# Nanobody variants against the cobalamin biosynthesis protein CbiX

Target, CbiX from Bacillota (possibly a single domain): MKKGLMILAHGSKVDETDQIMTKYLEAVSASVNYDQVEKAYLQMMLPSVEMAFLKFHEMNVRDLTILPFFIFNGNHIRMDIPAKLEEMTQLYPEVKIRLLENIGFDQKMADLIIERVAI

Starting nanobody, numbered sequentially rather than by an antibody scheme: QVQLVQSGGGLVQAGGSLRLSCAASVRLPSTMVMGWYRQAPGKQRELVADIYSGGLERYADSGKGRFTISRDNAKNTVYLQMNRLKPEDTAVYYCHAWDTEDEDIQAWGQGTQVTVSS

Backbone model:
């Protein structure tokens, strides 16, 4: 069974957002045990969640893990992303979808901040 | 007023398995999410897993790959299967239900102690 990873971000009107996401996708893809890794955006940028699902489906991915690339647990995490993914479950009933918790607090994130502000 | 009644839990050796159950007192609307949080002594309560009425499962990192949430809508019951338990999983596990359309509508179970000995 092919395994997919979706890294899901909000999107923005600023092209730099996609450049940063592409860098993360490349770094992650090189180091993870998934058959296909895709980025997706909730709004304002492509690929949309729907477009990423279509690509996974066309590549015969049937086990899909989704990581929300969000620090905070706001309405997108609690409501919008789950609602969108339940819609995708109806459209792609053969795909097992597993949503991970967003980034939140992680000591590695705190360590990055400490490094960046070091004098 | 929704009441959540938990069962399962107890003492288990590391590497063992437990299954937690949580039954709702009434049929829950399709907007309600059910799931599990846990709280270890001196720690904040944290998400373990939850499941939406349409079947979407969400997992925290700590139990990813070892825990499985499932739902039996006919019984108004949610289950947490916990495999390959570690001492770090020792906590009080709370069943939780909340409404996606009104987050003030929520309920908590009484808590079930899970203790994993090394």
């Amino acid at each position: 069974m092919k395994k997919g990873l979706m890294i899901l971000a909000h999107g923005s009107k600023v092209d730099e957002t996609d450049q940063i996401m592409t860098k993360y996708l490349e770094a992650v893809s090189a180091s993870v045990n998934y058959d296909q890794v895709e980025k997706a955006y909730l709004q304002m940028m492509l690929p949309s969640v729907e477009m990423a699902f279509l690509k996974f489906h066309e590549m015969n991915v049937r086990d899909l893990t989704i990581l929300p690339f969000f620090i905070f647990n706001g309405n997108h995490i609690r409501m919008d992303i789950p609602a969108k993914l339940e819609e995708m479950t109806q459209l792609y009933p053969e795909v097992k979808i597993r949503l991970l918790e967003n980034i939140g607090f992680d000591q590695k994130m705190a360590d990055l901040i400490i490094e960046r502000v070091a004098i | 007023q929704v009441q959540l009644v938990q069962s399962g839990g107890g003492l288990v050796q590391a590497g063992g398995s437990l299954r937690l159950s949580c039954a709702a007192s009434v049929r829950l609307p399709s907007t309600m999410v059910m799931g599990w949080y846990r709280q270890a002594p001196g720690k904040q309560r944290e998400l373990v897993a939850d499941i939406y009425s349409g079947g979407l499962e969400r997992y925290a990192d700590s139990g990813k790959g070892r825990f499985t949430i499932s739902r039996d809508n006919a019984k108004n019951t949610v289950y947490l299967q916990m495999n390959r338990l570690k001492p770090e999983d020792t906590a009080v596990y709370y069943c939780h239900a909340w409404d996606t359309e009104d987050e003030d509508i929520q309920a908590w179970g009484q808590g079930t102690q899970v203790t994993v000995s090394s």

Every structure and binding outcome described here is a computational prediction, not a measurement.

Variant 1. G54A+L56W alters CDR2, where the G54 backbone hydrogen-bonds to target E86 and L56 rests against target P82, L85, E86 and I97. This binder is predicted to engage the target less tightly than the starting design, which remains the incumbent. No reliable pose emerges. Both mutations add bulk and may crowd the site.

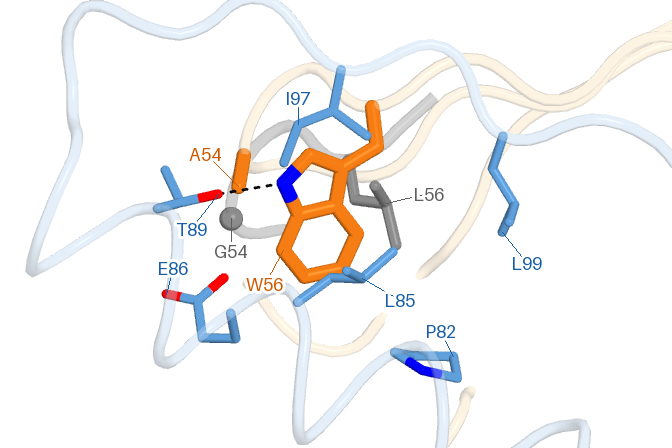
G54A+L56W near target P82, L85, E86 and I97, with old side chains gray, new ones orange and target residues blue. Each close-up shows one of several predicted models, with close polar atoms joined by dashes; the text counts only contacts that most of the models share.

Variant 2. R58L+Y59W changes two CDR2 residues: R58 contacts target L99, while Y59 lies against target R98 and makes backbone hydrogen bonds with target L99 and E101. The modelled complex is tighter, and this variant becomes the incumbent. W59 keeps the tyrosine's contacts, and L58 reaches target I77, L99, L100 and E101. Leucine plausibly suits this largely nonpolar patch better than arginine, although either mutation could contribute. Elsewhere, binder E103 gains contact with target M79, and binder K64 leaves target L100.

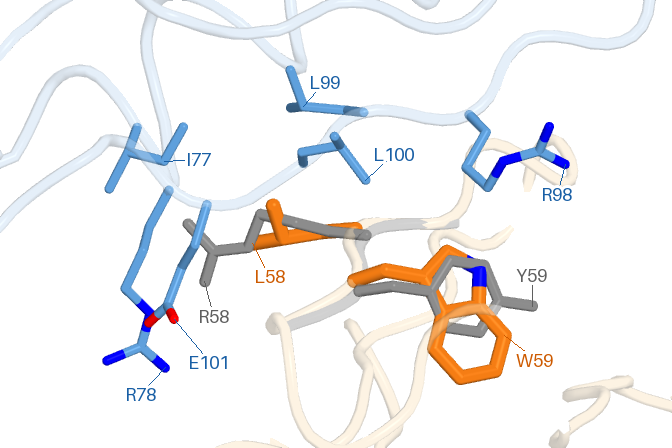
R58L+Y59W beside target I77, R98, L99, L100 and E101.

Variant 3. H96Q+W98Y alters CDR3, where H96 has no steady target contact and W98 leans on target R78 and M79. Per the model, the pair probably lowers affinity, and it is dropped. Y98 keeps contact with target R78 and hydrogen-bonds to it but loses M79, while Q96 only grazes R78. The cost cannot be assigned to either mutation.

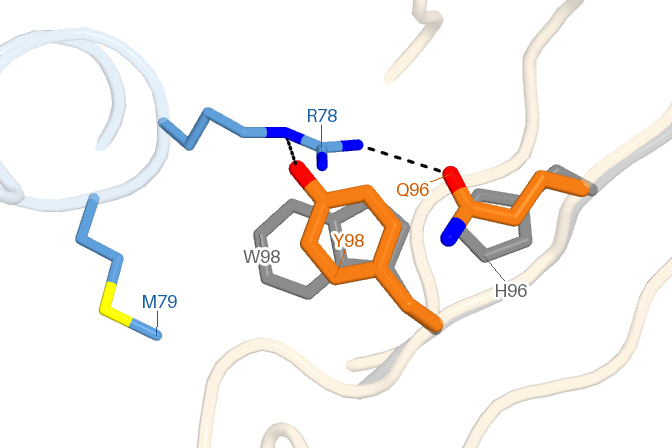
H96Q+W98Y beside target R78 and M79.

Variant 4. G55N+E103A replaces a CDR2 glycine with no steady contact and the CDR3 glutamate that touches target M79. The predicted result is an improvement, and both mutations are kept. A103 makes no lasting contact, but N55 hydrogen-bonds to the backbone of target P93 and pairs backbone to backbone with target I97. Binder E57 adds its own backbone bond to target I97 and a salt bridge to target K96. Longer pairing between CDR2 and the target strand is the likely benefit.

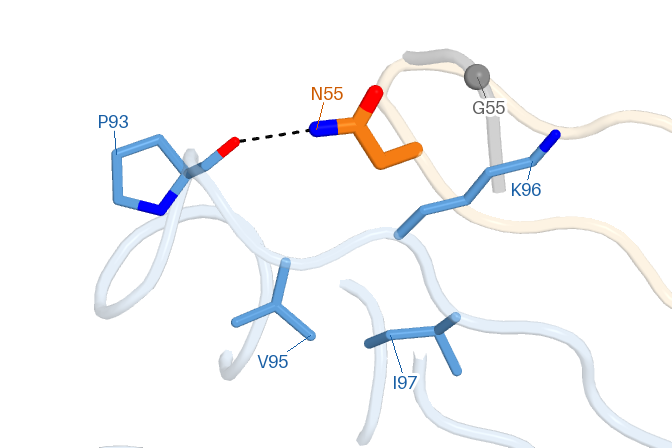
G55N near target P93, V95, K96 and I97, with the earlier binder superimposed on the new pose.

Variant 5. W59I+W98G removes two binder tryptophans: W59 contacts target R98 and the backbone of L99 and E101, and W98 covers target R78 and M79. This binder is expected to engage the target about as tightly as the incumbent, which stays. I59 retains only the backbone bond to target L99, G98 has no steady contact, and binder Y37 and D50 lose their bonds to target R78. New bonds from binder E57 to target R98 and from binder D61 to target E101 may compensate.

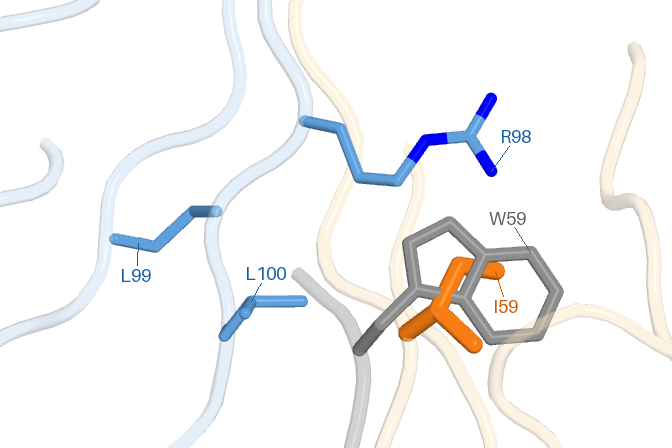
W59I beside target R98, L99 and L100.

Variant 6. W98Y+D99N changes CDR3 at W98, which contacts target R78 and M79, and at D99, which has no steady partner. The complex is computed to be tighter, making this the new incumbent. Y98 touches only target R78, N99 stays uninvolved, and binder Y52 and L56 each lose a contact, so the contacts do not explain the gain. W98Y also appears in variant 3, with a different companion and background, and cannot be credited alone.

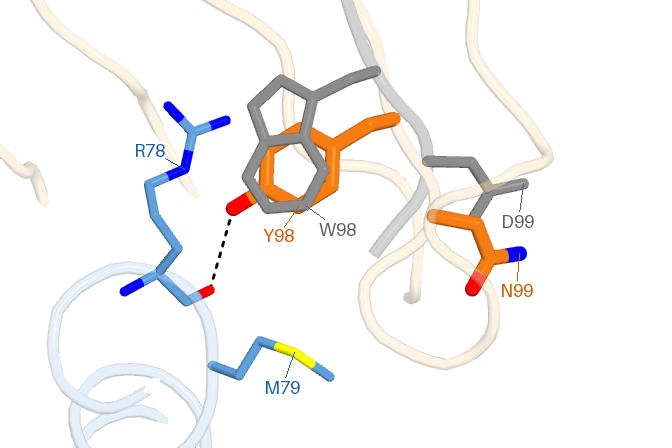
W98Y+D99N near target R78 and M79.

Variant 7. L56Y+T100S replaces the CDR2 leucine seated against target L85 and I97 and a CDR3 threonine that just brushes target M79. The model indicates a sharp fall in affinity, and the incumbent stands. The binder's placement is uncertain. As with tryptophan in variant 1, an aromatic ring may be too large for position 56.

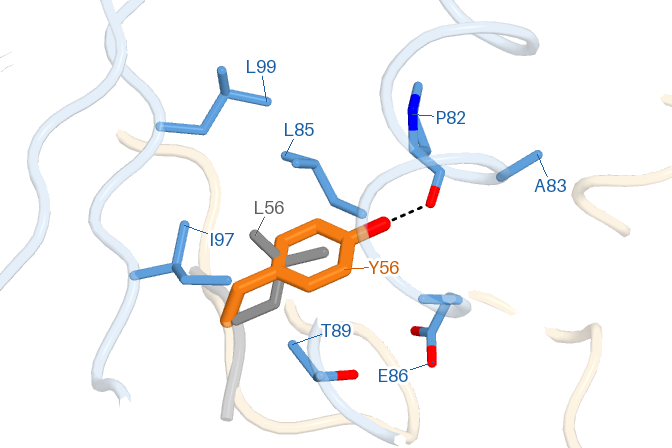
L56Y near target P82, L85, E86 and I97.

Variant 8. L56T+Y98D changes the binder's leucine against target L85 and I97 and its tyrosine against target R78. The prediction is a large setback, and neither mutation is kept. No dependable complex is modelled. Both replacements are smaller and more polar, and aspartate's possible attraction to the arginine apparently cannot offset the lost packing surface.

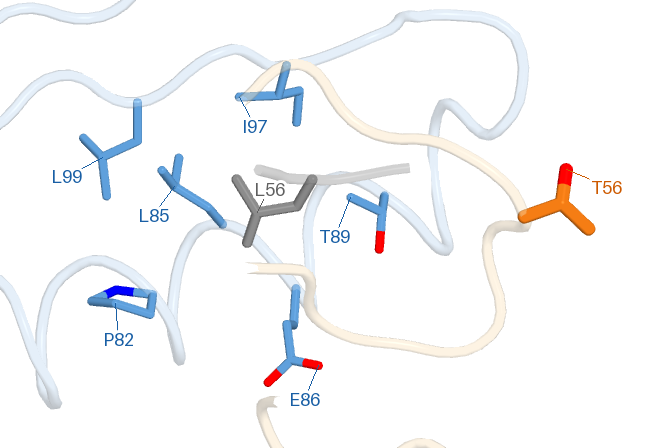
L56T near target L85 and I97, with the variant overlaid on the earlier design's pose.

Variant 9. E57T+W59E alters the paired stretch of CDR2. E57 forms a salt bridge with target K96 and backbone bonds with I97 and L99; W59 contacts target R98 and the backbone of L99 and E101. This binder is predicted to engage the target far less tightly, so it is discarded. T57 holds only the bond to target L99, which E59 scarcely reaches, and binder N55 loses target V95 and K96. The pairing seems to fray at both ends, suggesting that side chains help hold these backbone bonds in place.

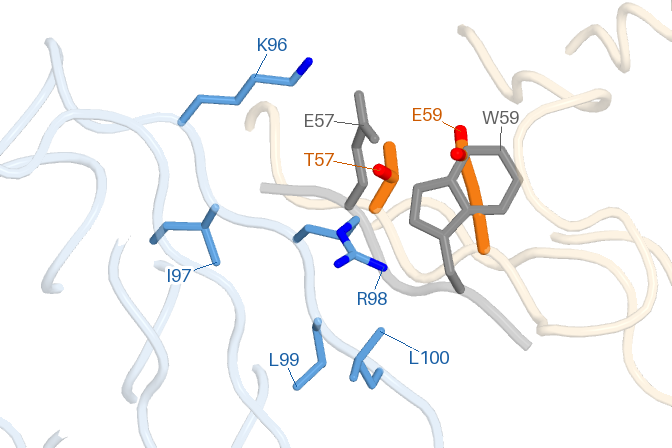
E57T+W59E along target K96, I97, R98 and L99.

Variant 10. E57Y+Y98Q replaces binder E57, which bonds to target K96, I97 and L99, and binder Y98, which lies against target R78. The modelled complex is much weaker, leaving the incumbent in place. Its geometry cannot be trusted. Losing the charge that complements target K96 could matter, as could losing the ring beside R78.

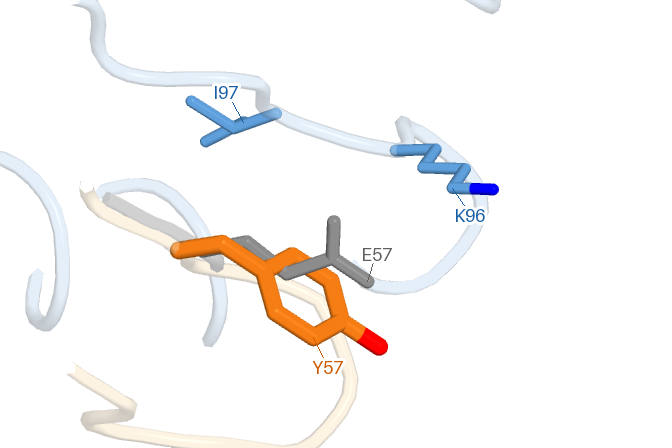
E57Y beside target K96 and I97.

Variant 11. T100Y enlarges a CDR3 residue that only skims target M79. Per the model, it probably boosts affinity, and it is carried forward. Y100 lies across P82, A83 and E86 on the target helix, while the backbones of binder S53 and G54 gain hydrogen bonds to E86 and binder Y52 gives up its contact there. This lone mutation earns the credit, probably because its ring covers surface that threonine cannot reach.

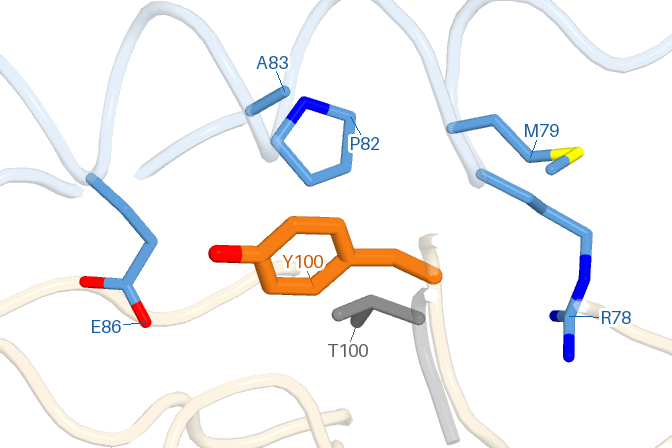
T100Y near target M79, P82, A83 and E86.

Variant 12. N55G removes the CDR2 asparagine that touches target K96 and hydrogen-bonds to the backbone of V95 and I97. The computed outcome is a large setback, and N55 stays. G55 makes only glancing contact with target E86. Binder S53 loses its bonds to E86 and binder E57 its bond to target I97, although binder L56 gains contacts on the helix. This isolated reversal suggests that asparagine organizes the surrounding loop, and that it contributes to the gain in variant 4.

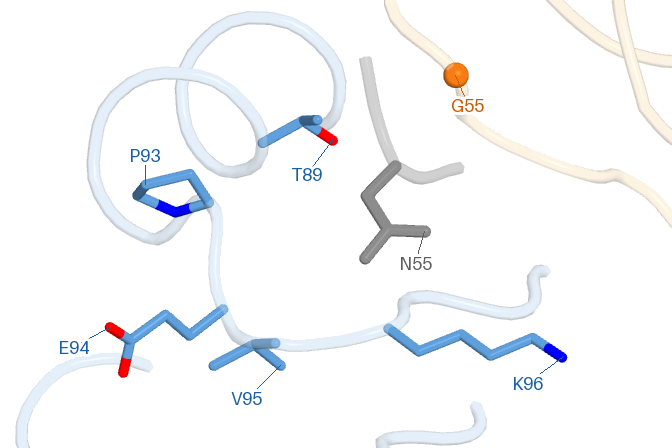
N55G near target P93, V95 and K96.

Variant 13. L56P+Y98L replaces binder L56, nestled against target L85, E86 and I97, and binder Y98, which contacts target R78 and hydrogen-bonds to its backbone. This binder is expected to engage the target far less tightly and is set aside. The model cannot place it reliably. Proline could distort the paired backbone, and leucine lacks tyrosine's hydroxyl.

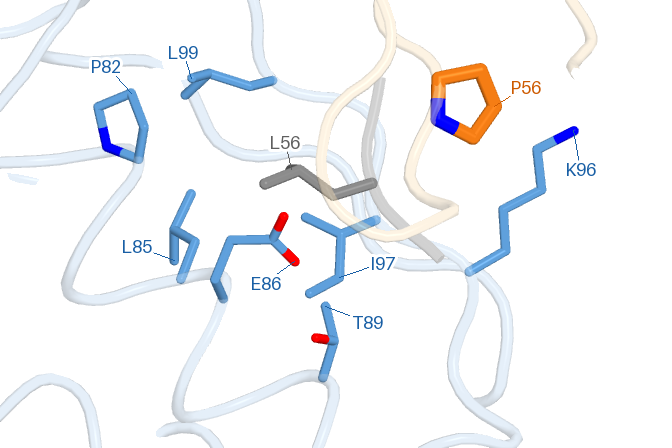
L56P near target L85, E86 and I97, with the variant superimposed on the earlier design's pose.

Variant 14. S30N+N55L changes a CDR1 serine that grazes target E86 and the CDR2 asparagine that contacts target V95, K96 and I97. The complex is predicted to be much weaker, and the incumbent is unchanged. No clear binding mode appears. Leucine resembles asparagine in size but has no side-chain hydrogen bonding, a plausible cause, though S30N may contribute.

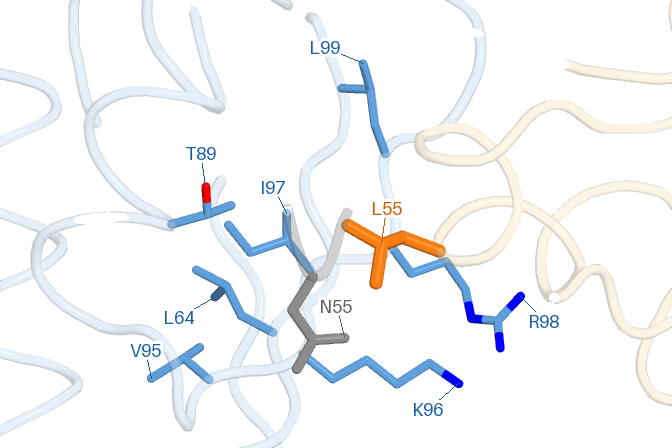
N55L near target V95, K96 and I97, with the variant overlaid on the earlier design's pose.

Variant 15. Y52D+S53N alters CDR2 where Y52 rests on target P82 and S53 hydrogen-bonds to target E86 through both backbone and side chain. The model points to a steep loss of affinity, so the pair is dropped. The pose is unresolved. Aspartate removes a ring and brings negative charge near target E86, while asparagine may not reproduce serine's bonds.

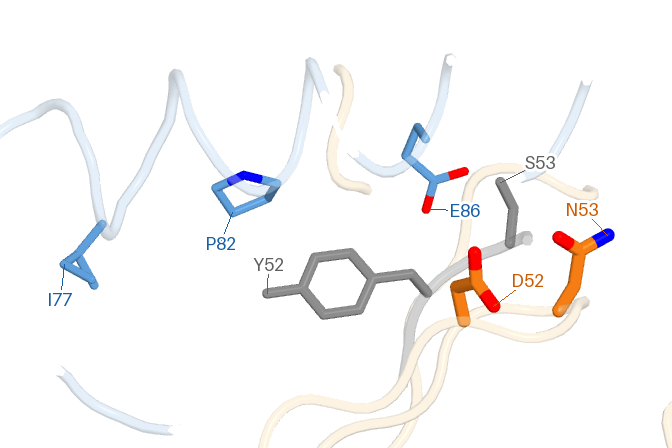
Y52D+S53N near target I77, P82 and E86.

Variant 16. L58F+A103R enlarges binder L58, which contacts target I77, L99, L100 and E101, and binder A103, which hardly touches target M79. The prediction is a setback, and neither is retained. F58 loses target I77, R103 puts positive charge close to target R78, and binder Y98 loses its hold on that arginine. Charge repulsion and a poorer fit at position 58 are both plausible causes.

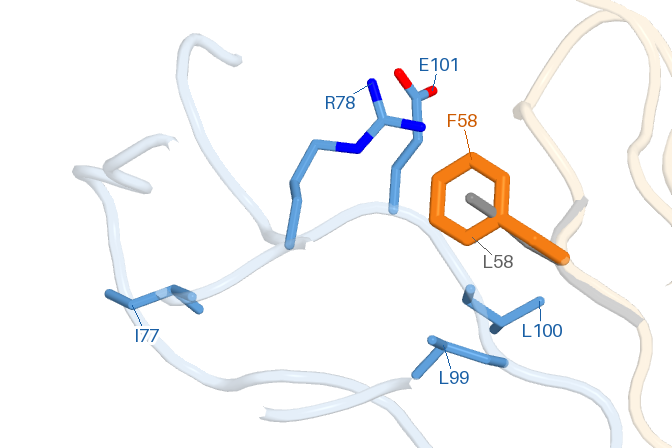
L58F near target I77, R78, L99, L100 and E101.

Variant 17. N55S+E101D shortens binder N55, which engages target V95, K96 and I97, and binder E101, a CDR3 residue at the fringe of target M79. This binder is modelled as engaging the target far less tightly, and the incumbent holds. Its position on the target is unreliable. Serine may be too short to replace asparagine's hydrogen bond, although the mutations are not separated.

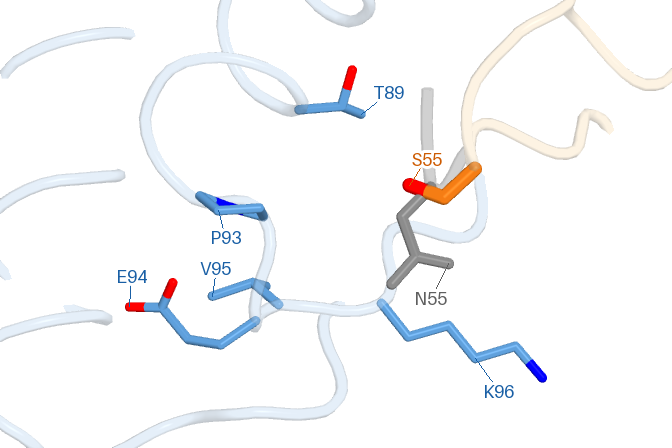
N55S near target P93, V95 and K96.

Variant 18. Y52H+G54A changes binder Y52, against target P82, and binder G54, whose backbone bonds to target E86. The predicted complex is weaker, and the pair is not adopted. H52 still contacts target P82, but A54 loses the E86 bond and merely brushes target K96. Binder N55 switches from target V95 to P93, and binder L58 loses target E101. The loop may need glycine's flexibility, consistent with variant 1, though G54A is never tested alone.

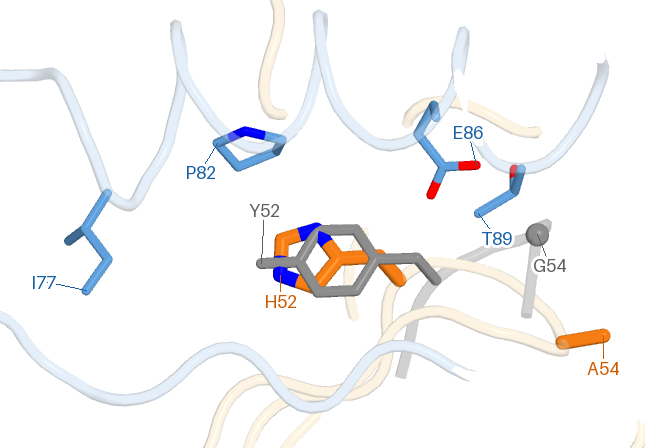
Y52H+G54A near target P82, E86 and T89.

The best design overall is variant 11, carrying G55N+R58L+Y59W+W98Y+D99N+T100Y+E103A. It is predicted to bind far better than the starting nanobody, with a confidently modelled interface.

Final sequence: QVQLVQSGGGLVQAGGSLRLSCAASVRLPSTMVMGWYRQAPGKQRELVADIYSGNLELWADSGKGRFTISRDNAKNTVYLQMNRLKPEDTAVYYCHAYNYEDADIQAWGQGTQVTVSS

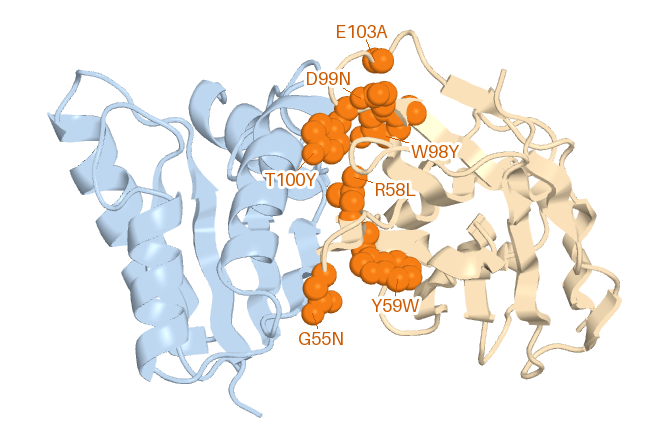
The whole final complex, with the target pale blue, the binder pale orange and side chains that differ from the start shown as orange spheres.

The predictions favor a binder whose CDR2 pairs with the target strand around I97 and L99 while both CDR2 and CDR3 cover the adjacent helix. Along the strand, they favor asparagine at binder position 55, reaching the backbone of target V95, and glutamate at 57, opposite target K96. Leucines suit binder positions 56 and 58, against target L85 and I97 and target I77 and L99, respectively. Tryptophan at 59 lies against target R98, although isoleucine is tolerated in one pairing.

On the helix, the models favor binder Y52 against target P82, small S53 and G54 bonding to target E86, and Y100 across target P82, A83 and E86. Binder Y98 and framework Y37 hold target R78, though a ring at 98 is not always required.

The predictions disfavor replacing binder N55 or L56, enlarging G54, removing the charge at 57, putting acidic residues at 52 or 59, and placing positive charge near target R78. Only the preferences for N55 and Y100 rest on single mutations; the others are inferred from paired changes and modelled contacts.